The target is an MGS-like domain-containing protein from Bacteroidota, and the sequence used here may represent a single domain of it. The binding site is formed mainly by two helical stretches that lie far apart in sequence, together with a loop at the end of the chain. The binder is a 69-residue minibinder with three helices.

Target sequence: MKNIVVIAHDAKKPELVQFLQERLEWLQGVNLLATGRTAEYIESKGIPCKHLSPGRSGGYTQITEMIDRGEVDIVIFLRDHKVVQPHHEDIRKLLEACNVHNIPLATNYASAELLIIGLIRKEVAERFKQKPE

Starting binder sequence: GVRPYLYRAEYLFNMMDNGQGDKKELWRQAKQVLAEVKEEQKNPDLTDNQREILQIAFLLSTIVIMQYR

Computed backbone of the complex, before any changes:
Amino acid sequence: MKNIVVIAHDAKKPELVQFLQERLEWLQGVNLLATGRTAEYIESKGIPCKHLSPGRSGGYTQITEMIDRGEVDIVIFLRDHKVVQPHHEDIRKLLEACNVHNIPLATNYASAELLIIGLIRKEVAERFKQKPE
Amino acid sequence: GVRPYLYRAEYLFNMMDNGQGDKKELWRQAKQVLAEVKEEQKNPDLTDNQREILQIAFLLSTIVIMQYR
Repeated sequence: MKNIVVIAHDAKKPELVQFLQERLEWLQGVNLLATGRTAEYIESKGIPCKHLSPGRSGGYTQITEMIDRGEVDIVIFLRDHKVVQPHHEDIRKLLEACNVHNIPLATNYASAELLIIGLIRKEVAERFKQKPE
Repeated sequence: GVRPYLYRAEYLFNMMDNGQGDKKELWRQAKQVLAEVKEEQKNPDLTDNQREILQIAFLLSTIVIMQYR
């Protein structure tokens, strides 16, 4: 199963939930993981996920370490451009880990939408290569 | 057999990919195919080949649903 990490700044959490609610059927086939406050919000809206630490409490570093260990397939981080983040360095390292390890990353809704469709199309193509007897 | 599910999902996907047909009707039919596939996937007697066919039908149907939601 694919490991999908989702994060959203506070103002983007409703948009993240809408994105996930529109894709519930697909989500049943993946491991959804979220940072603590994002995870609480998602679950309050009826979407189960695995809770990572809150971003401000080491959650960004936790994700970076998971990426370094090959434990993350894609990252969706819906960012609010108005947020001044006291953890800028931890976020920078997370985004750079995605780059270093060639992890698909979406930082807005439009990119996340295309990323998920692309992932599913790729999986379909891979399964067609496995010809049944 | 399970191949009819794949043919139905492929038809809907191809209609979507070619920009043909009524979007609401394609969405509705994809939801119906997905529901039927999910029920069939519960069958413990499926062969590996049948499981693969159903999973492809599942994935194609989810793409159509996502596209026209």

All complexes here are computed models, and all binding outcomes are predictions drawn from them rather than measurements.

On the target, one helical stretch runs from Glu22 to Trp26. The other presents the hydrophobic Ile116, Ile117, Ile120, Val124 and Phe128 among the charged Arg121, Glu123 and Arg127. The binder lays its third helix along this surface, with further contacts from the first two. Each trial applies one or more swaps to the parent, meaning the best design so far.

## Trial 1: Met66→Gln

Predicted affinity is compromised by Met66→Gln. In the parent, Met66 lies near the end of the third helix, against the target's Arg23, Trp26, Ile116, Ile117 and Ile120. The variant cannot be placed reliably on the target, but a polar amide is plausibly a poor match for such hydrophobic surroundings. Methionine stays.

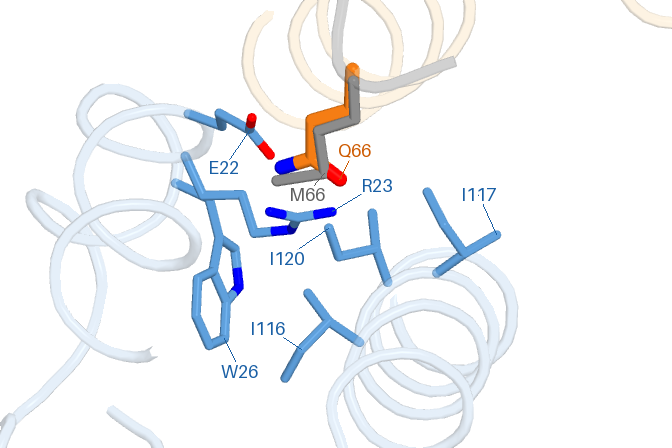
Met66→Gln, with the old side chain in gray, the new one in orange and target residues, including Arg23, Trp26 and Ile120, in blue. These views use one predicted model apiece and draw its polar contacts as dashes; the text counts only contacts that most of the models share.

## Trial 2: Arg69→Met

The Arg69→Met variant should bind the target about as well as the parent. Both side chains, at the binder's last position, rest against the target's Glu22, suggesting that the positive charge offers little net benefit here. The swap is not kept.

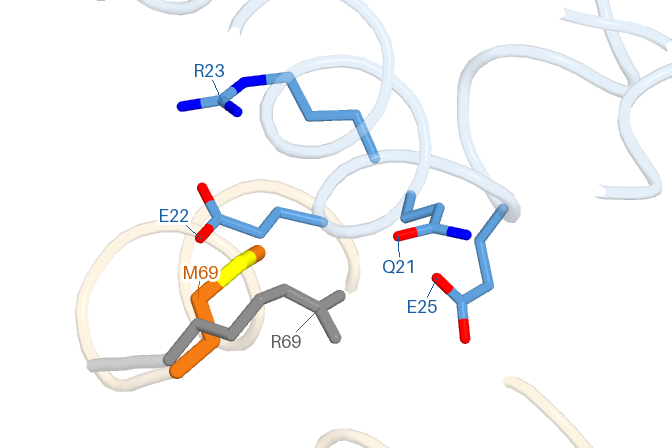
Arg69→Met beside the target's Gln21, Glu22, Arg23 and Glu25.

## Trial 3: Glu52→Leu

With Glu52→Leu, predicted binding worsens sharply. Glu52, early in the binder's third helix, lies against the target's Arg127 and forms a salt bridge with it. No dependable arrangement emerges for the variant, though leucine's inability to pair with that charge may contribute. The parent is retained.

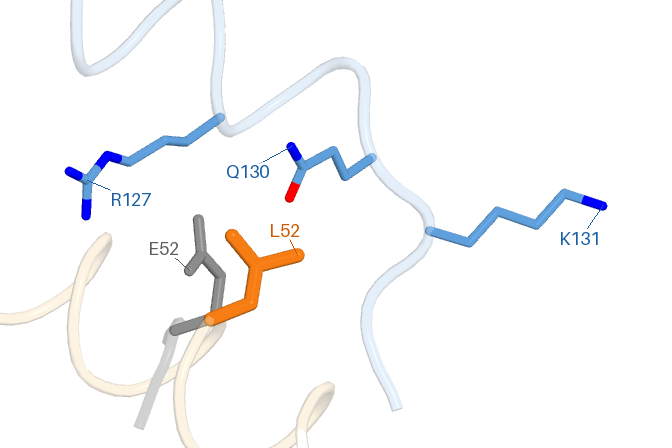
Glu52→Leu with the target's Arg127, Gln130 and Lys131.

## Trial 4: Met66→Tyr

The Met66→Tyr form of the binder is predicted to grip the target far more tightly. Tyrosine preserves the packing against the target's Arg23, Trp26, Ile117 and Ile120, while adding hydrogen bonds to Glu25 and to the backbone of Arg23 and Trp26. The binder's Gln67 also comes into contact with the target's Ile117. A ring tipped with a hydroxyl seems well suited to a hydrophobic pocket bordered by polar groups. This variant becomes the parent.

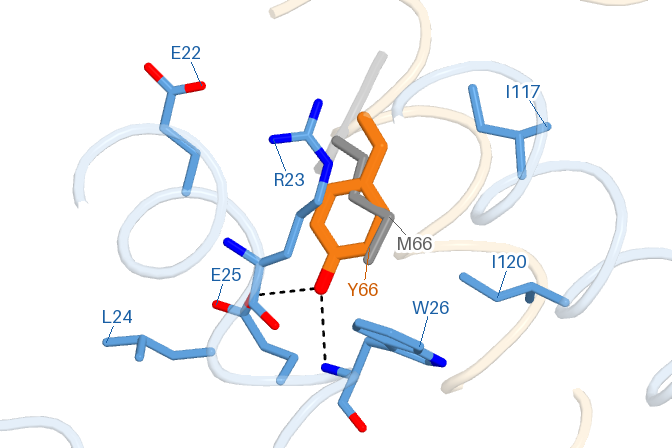
Met66→Tyr among the target's Arg23, Glu25, Trp26, Ile117 and Ile120.

## Trial 5: Met16→Trp and Leu59→Thr

Carrying Met16→Trp and Leu59→Thr, the binder is predicted to underperform the parent by a wide margin. Met16, in the first helix, only grazes the target's Arg121, whereas Leu59, midway along the third, sits against the target's Ile120, Glu123 and Val124. The variant's placement is uncertain. The small, polar threonine may give up useful packing, or the bulky tryptophan may fit poorly. Neither is kept.

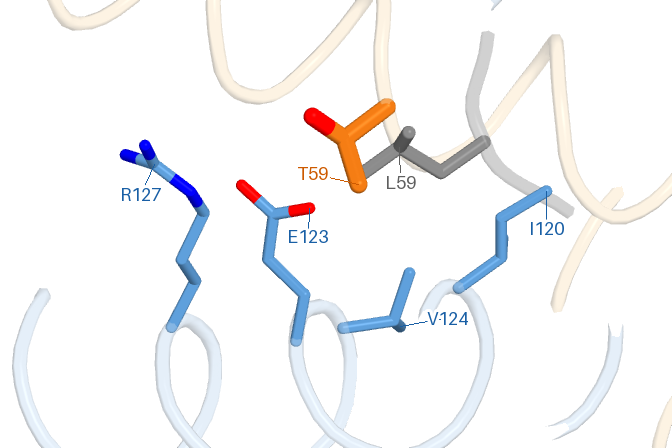
Leu59→Thr facing the target's Ile120, Glu123, Val124 and Arg127.

## Trial 6: Glu10→Met

Versus the parent, Glu10→Met is expected to bind about equally well. Glu10, in the binder's first helix, merely brushes the target's Phe128, and methionine finds no lasting partner. The position appears peripheral, and glutamate stays.

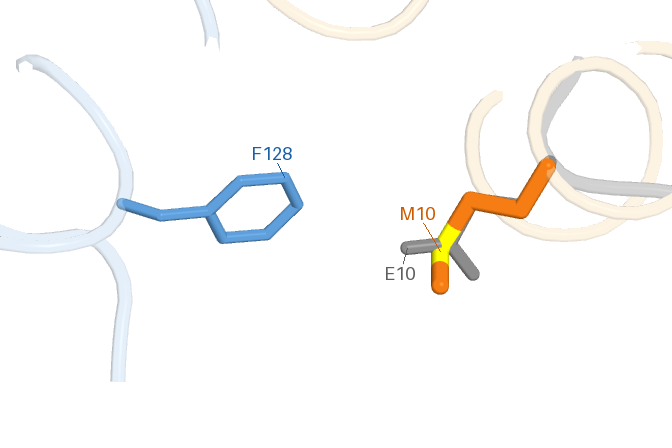
Glu10→Met near the target's Phe128.

## Trial 7: Thr62→Ile and Tyr66→Leu

Predicted affinity falls with Thr62→Ile and Tyr66→Leu. In the third helix, Thr62 scarcely reaches the target's Glu25 and Ile120, while isoleucine settles against Glu25 and Trp26. Leu66, however, touches only the target's Arg23 and Ile117 and makes none of tyrosine's hydrogen bonds. The binder's Asp17 also loses its salt bridge to the target's Arg121, and Gln67 its contact with the target's Ile117. These losses probably outweigh any gain at position 62, and the pair is set aside.

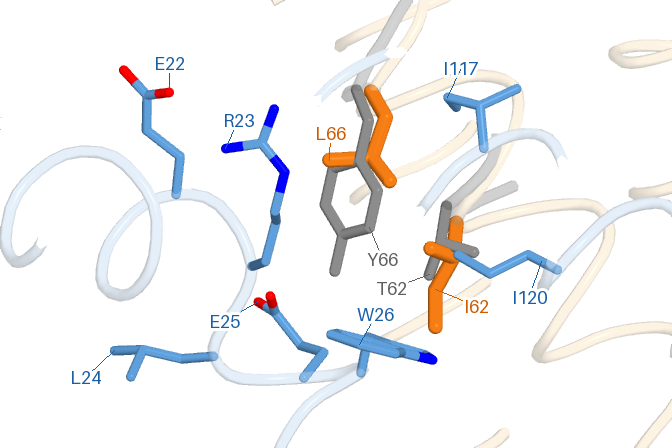
Thr62→Ile and Tyr66→Leu with the target's Arg23, Glu25, Trp26, Ile117 and Ile120.

## Trial 8: Arg69→Gln

The Arg69→Gln variant is predicted to bind more tightly than the parent. In this parent, Arg69 engages the target's Glu22 through packing, a salt bridge and a hydrogen bond to its backbone, but it also lies near the target's positively charged Arg23. Glutamine keeps just the backbone hydrogen bond. Relief of repulsion may more than repay the lost contacts, although neutrality alone brings no gain in trial 2, where methionine lacks that bond and the parent differs. Gln69 is carried forward.

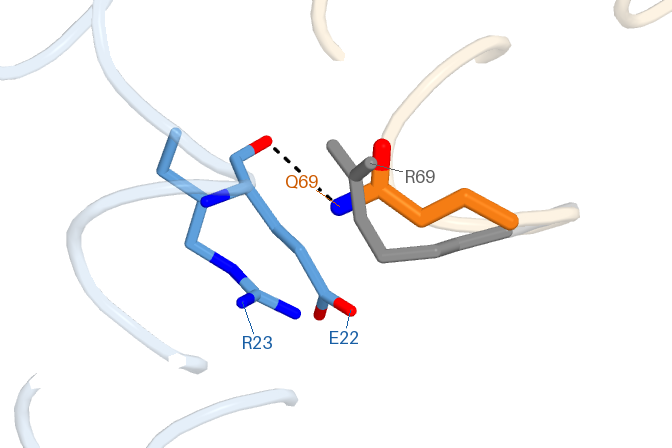
Arg69→Gln beside the target's Glu22 and Arg23.

## Trial 9: Leu59→Gln

When Leu59→Gln is introduced, modelled binding worsens. Glutamine still meets the target's Ile120 and Val124, and it forms hydrogen bonds to Glu123 and Arg127. Those bonds apparently fail to repay the cost of drawing an amide out of water and onto a hydrophobic patch. Leucine stays.

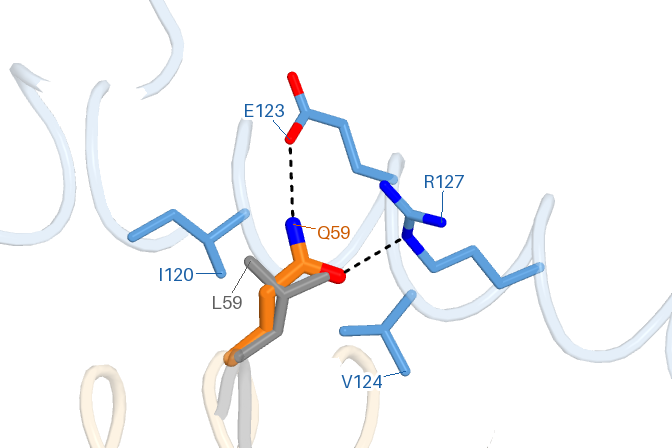
Leu59→Gln with the target's Ile120, Glu123, Val124 and Arg127.

## Trial 10: Tyr66→Gln and Gln67→Met

The form bearing Tyr66→Gln and Gln67→Met is expected to grip the target far less tightly. Gln66 contacts only the target's Arg23, giving up the hydrogen bonds and the rest of the ring's packing. Next to it, Met67 touches the target's Ile117 as its predecessor does. Position 66 is thus the likelier cause, in keeping with trial 1, though the effects are not separated. Both swaps are dropped.

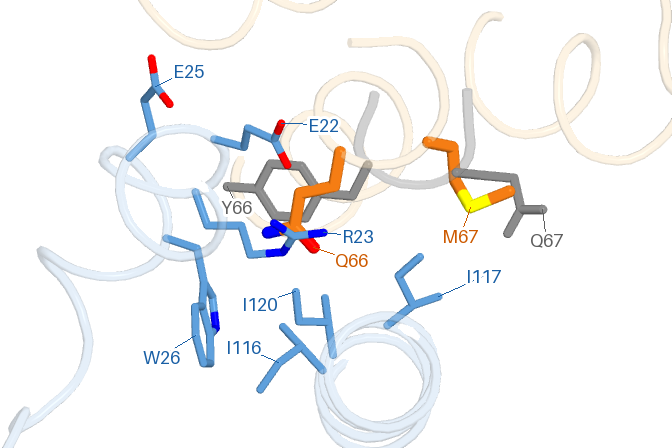
Tyr66→Gln and Gln67→Met among the target's Arg23, Trp26, Ile117 and Ile120.

## Trial 11: Glu52→Trp

With Glu52→Trp, the binder is predicted to perform much like the parent. The salt bridge to the target's Arg127 disappears, but tryptophan hydrogen-bonds to that residue's backbone and spreads across Arg127, Phe128, Lys131 and Pro132. The binder's Asp48 also reaches the target's Pro132. This broader contact may compensate for the lost charge pair in a way the smaller leucine cannot. The parent is unchanged.

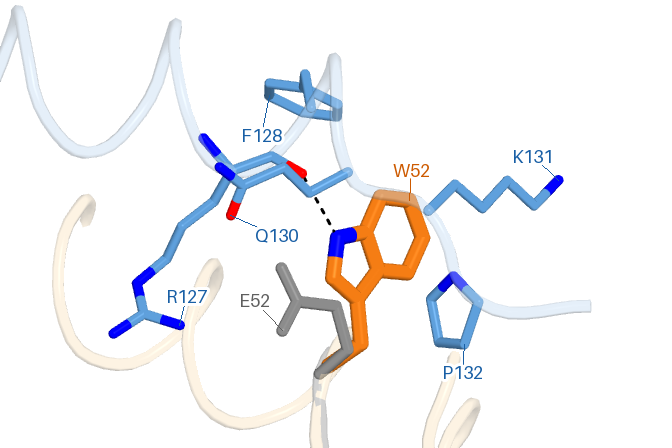
Glu52→Trp with the target's Arg127, Phe128, Lys131 and Pro132.

## Trial 12: Glu10→Asn and Leu34→Lys

Relative to the parent, Glu10→Asn with Leu34→Lys gives far worse predicted binding. Asn10 has no persistent contact with the target. In the second helix, Lys34 replaces leucine's packing against the target's Glu25 with a salt bridge, and the binder's Lys38 pairs with the same glutamate. Meanwhile, Tyr66 gains contact with the target's Ile116 but loses its hydrogen bonds to Glu25 and the Trp26 backbone, and the binder's Gln69 loses its backbone bond. The new charge pairs may disturb this neighbourhood, but neither swap is tested alone, and neither is kept.

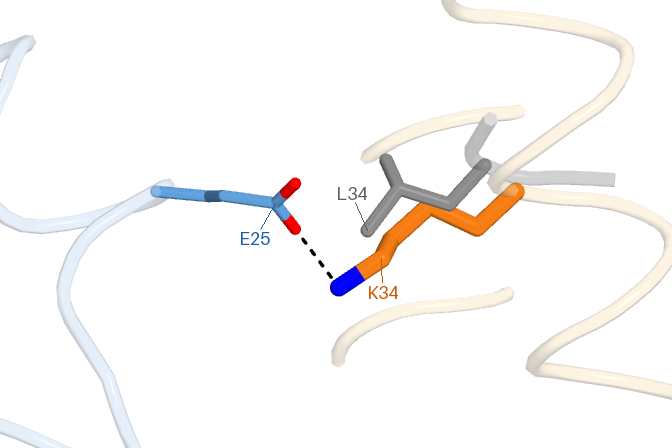
Leu34→Lys beside the target's Glu25.

## Trial 13: Met16→Leu and Glu52→Met

Computed affinity is severely compromised by Met16→Leu and Glu52→Met. Binder position 16 remains in marginal contact with the target's Arg121. Met52 lies against the target's Lys131 and Pro132 and no longer engages Arg127, which both glutamate and tryptophan do. That loss is the more plausible cause, although a contribution from Leu16 cannot be excluded. The parent stands.

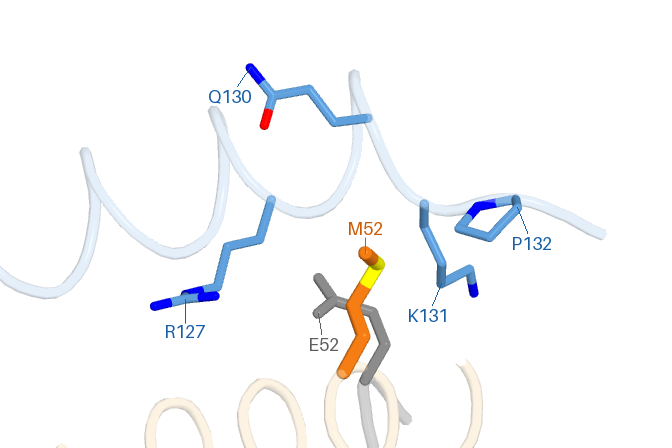
Glu52→Met with the target's Arg127, Gln130, Lys131 and Pro132.

## Trial 14: Tyr66→Phe

The Tyr66→Phe variant is expected to bind far less tightly than the parent. Phenylalanine still fits among the target's Arg23, Trp26, Ile116, Ile117 and Ile120, but the hydrogen bonds are gone. Since the two side chains differ only by a hydroxyl, the result suggests that this group supplies much of tyrosine's advantage. Tyrosine stays.

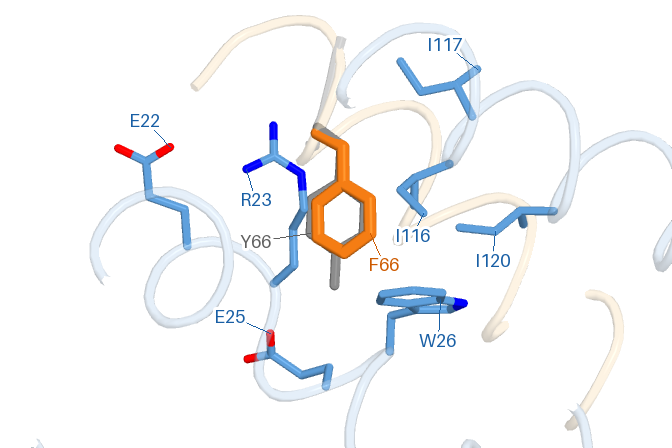
Tyr66→Phe among the target's Arg23, Glu25, Trp26, Ile116, Ile117 and Ile120.

## Trial 15: Thr62→Leu and Gln69→Met

With Thr62→Leu and Gln69→Met together, predicted binding improves. Leu62 rests against the target's Glu25 and Trp26, where threonine makes little contact. Met69 exchanges the backbone hydrogen bond for packing against the target's Glu22 and Arg23. The binder's Lys38 gains packing and a salt bridge with the target's Glu25, while Tyr66 loses its hydrogen bond to that glutamate, reaches the target's Ile116 and remains bonded to the Trp26 backbone. Added nonpolar contact is a reasonable explanation, though neither swap can be credited alone. Both pass into the new parent.

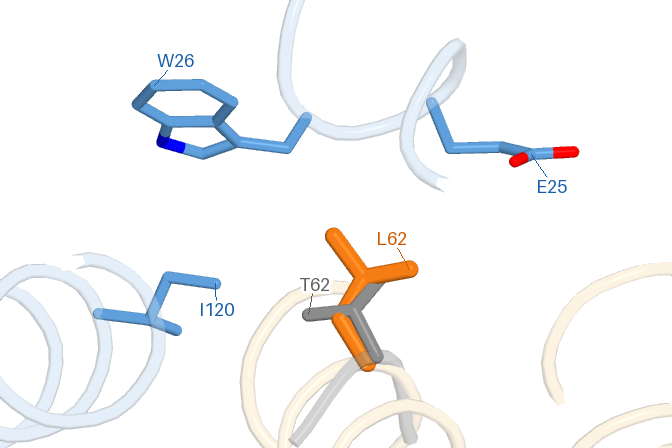
Thr62→Leu with the target's Glu25, Trp26 and Ile120.

## Trial 16: Gln55→Tyr

The Gln55→Tyr form is predicted to grip the target about as tightly as the parent. At this third-helix position, either side chain leans on the target's Arg127. The binder's Arg3 is no longer close to the like charge of the target's Lys131, without evident benefit. Glutamine is retained.

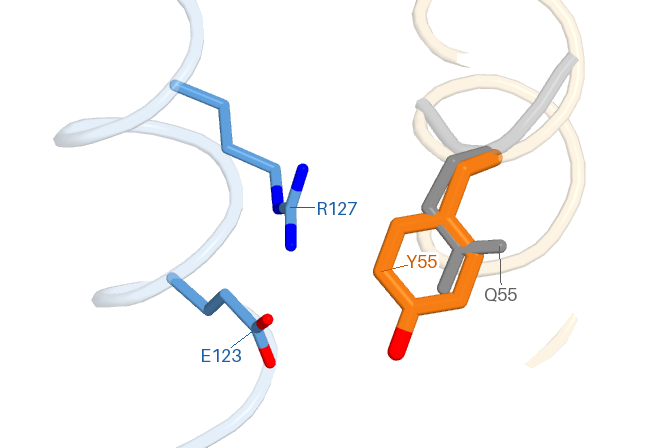
Gln55→Tyr beside the target's Glu123 and Arg127.

## Trial 17: Tyr66→Ala

With Tyr66→Ala, the binder falls far short of the parent in predicted binding. Alanine reaches only the target's Ile117 and cannot form the hydrogen bond to the Trp26 backbone. The binder's Leu62 also loses contact with the target's Glu25. A methyl group presumably leaves the pocket largely empty, and the swap is rejected.

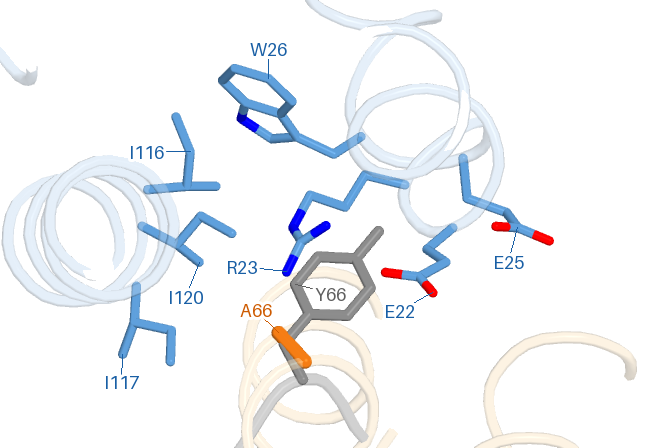
Tyr66→Ala among the target's Arg23, Trp26, Ile116, Ile117 and Ile120.

## Trial 18: Phe13→Ser

Compared with the parent, Phe13→Ser is predicted to bind worse. Phe13, in the binder's first helix, lies against the target's Arg121, whereas serine makes no stable contact. The binder's Met69 also parts from the target's Arg23, and its Arg3 from the like-charged target Lys131. Aromatic rings pack well against arginine, so losing this one probably outweighs any eased repulsion. Phenylalanine stays.

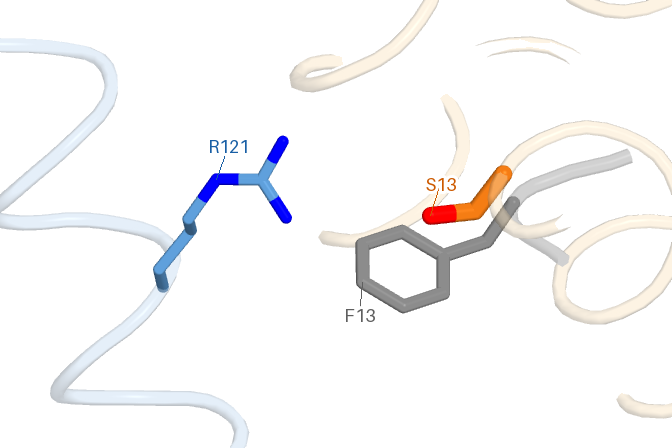
Phe13→Ser near the target's Arg121.

## The final design and the target's preferences

The best design overall comes from trial 15. It differs from the start by Thr62→Leu, Met66→Tyr and Arg69→Met, has a confidently modelled interface and is predicted to bind far better.

Final binder sequence: GVRPYLYRAEYLFNMMDNGQGDKKELWRQAKQVLAEVKEEQKNPDLTDNQREILQIAFLLSLIVIYQYM

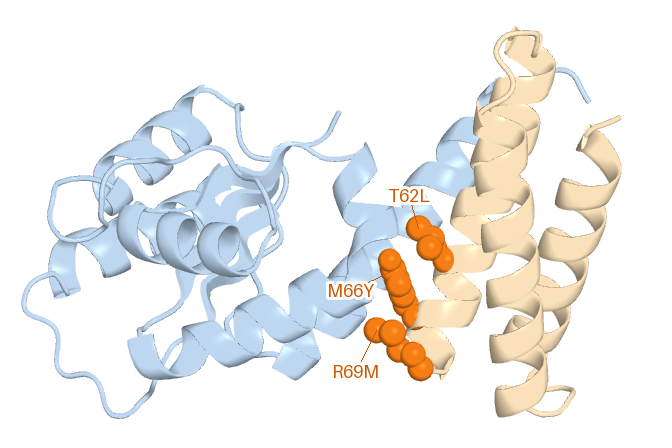
The whole final complex, with the target in pale blue, the binder in pale orange and the side chains that differ from the start as orange spheres.

The predictions favor an interface carried by the binder's third helix and anchored by tyrosine at position 66, whose ring lies among the target's Trp26 and nearby isoleucines while its hydroxyl appears to secure the target's backbone. They favor leucine at binder position 59, against the target's Ile120 and Val124, and a residue at 52 that engages the target's Arg127, either glutamate through charge or tryptophan through broad packing. Leucine at 62 and methionine at 69 are favored as a pair, as is keeping the aromatic Phe13 against the target's Arg121. Binder positions 10 and 55 tolerate the single swaps tried.

The predictions argue against shrinking Tyr66 or removing its hydroxyl, against polar replacements for Phe13 or Leu59, and against leucine, and probably methionine, at position 52. Arginine at 69 is less favored than glutamine, and lysine at 34 is suspect, though tested only in combination. Throughout, a new hydrogen bond or salt bridge has to be weighed against the packing it displaces.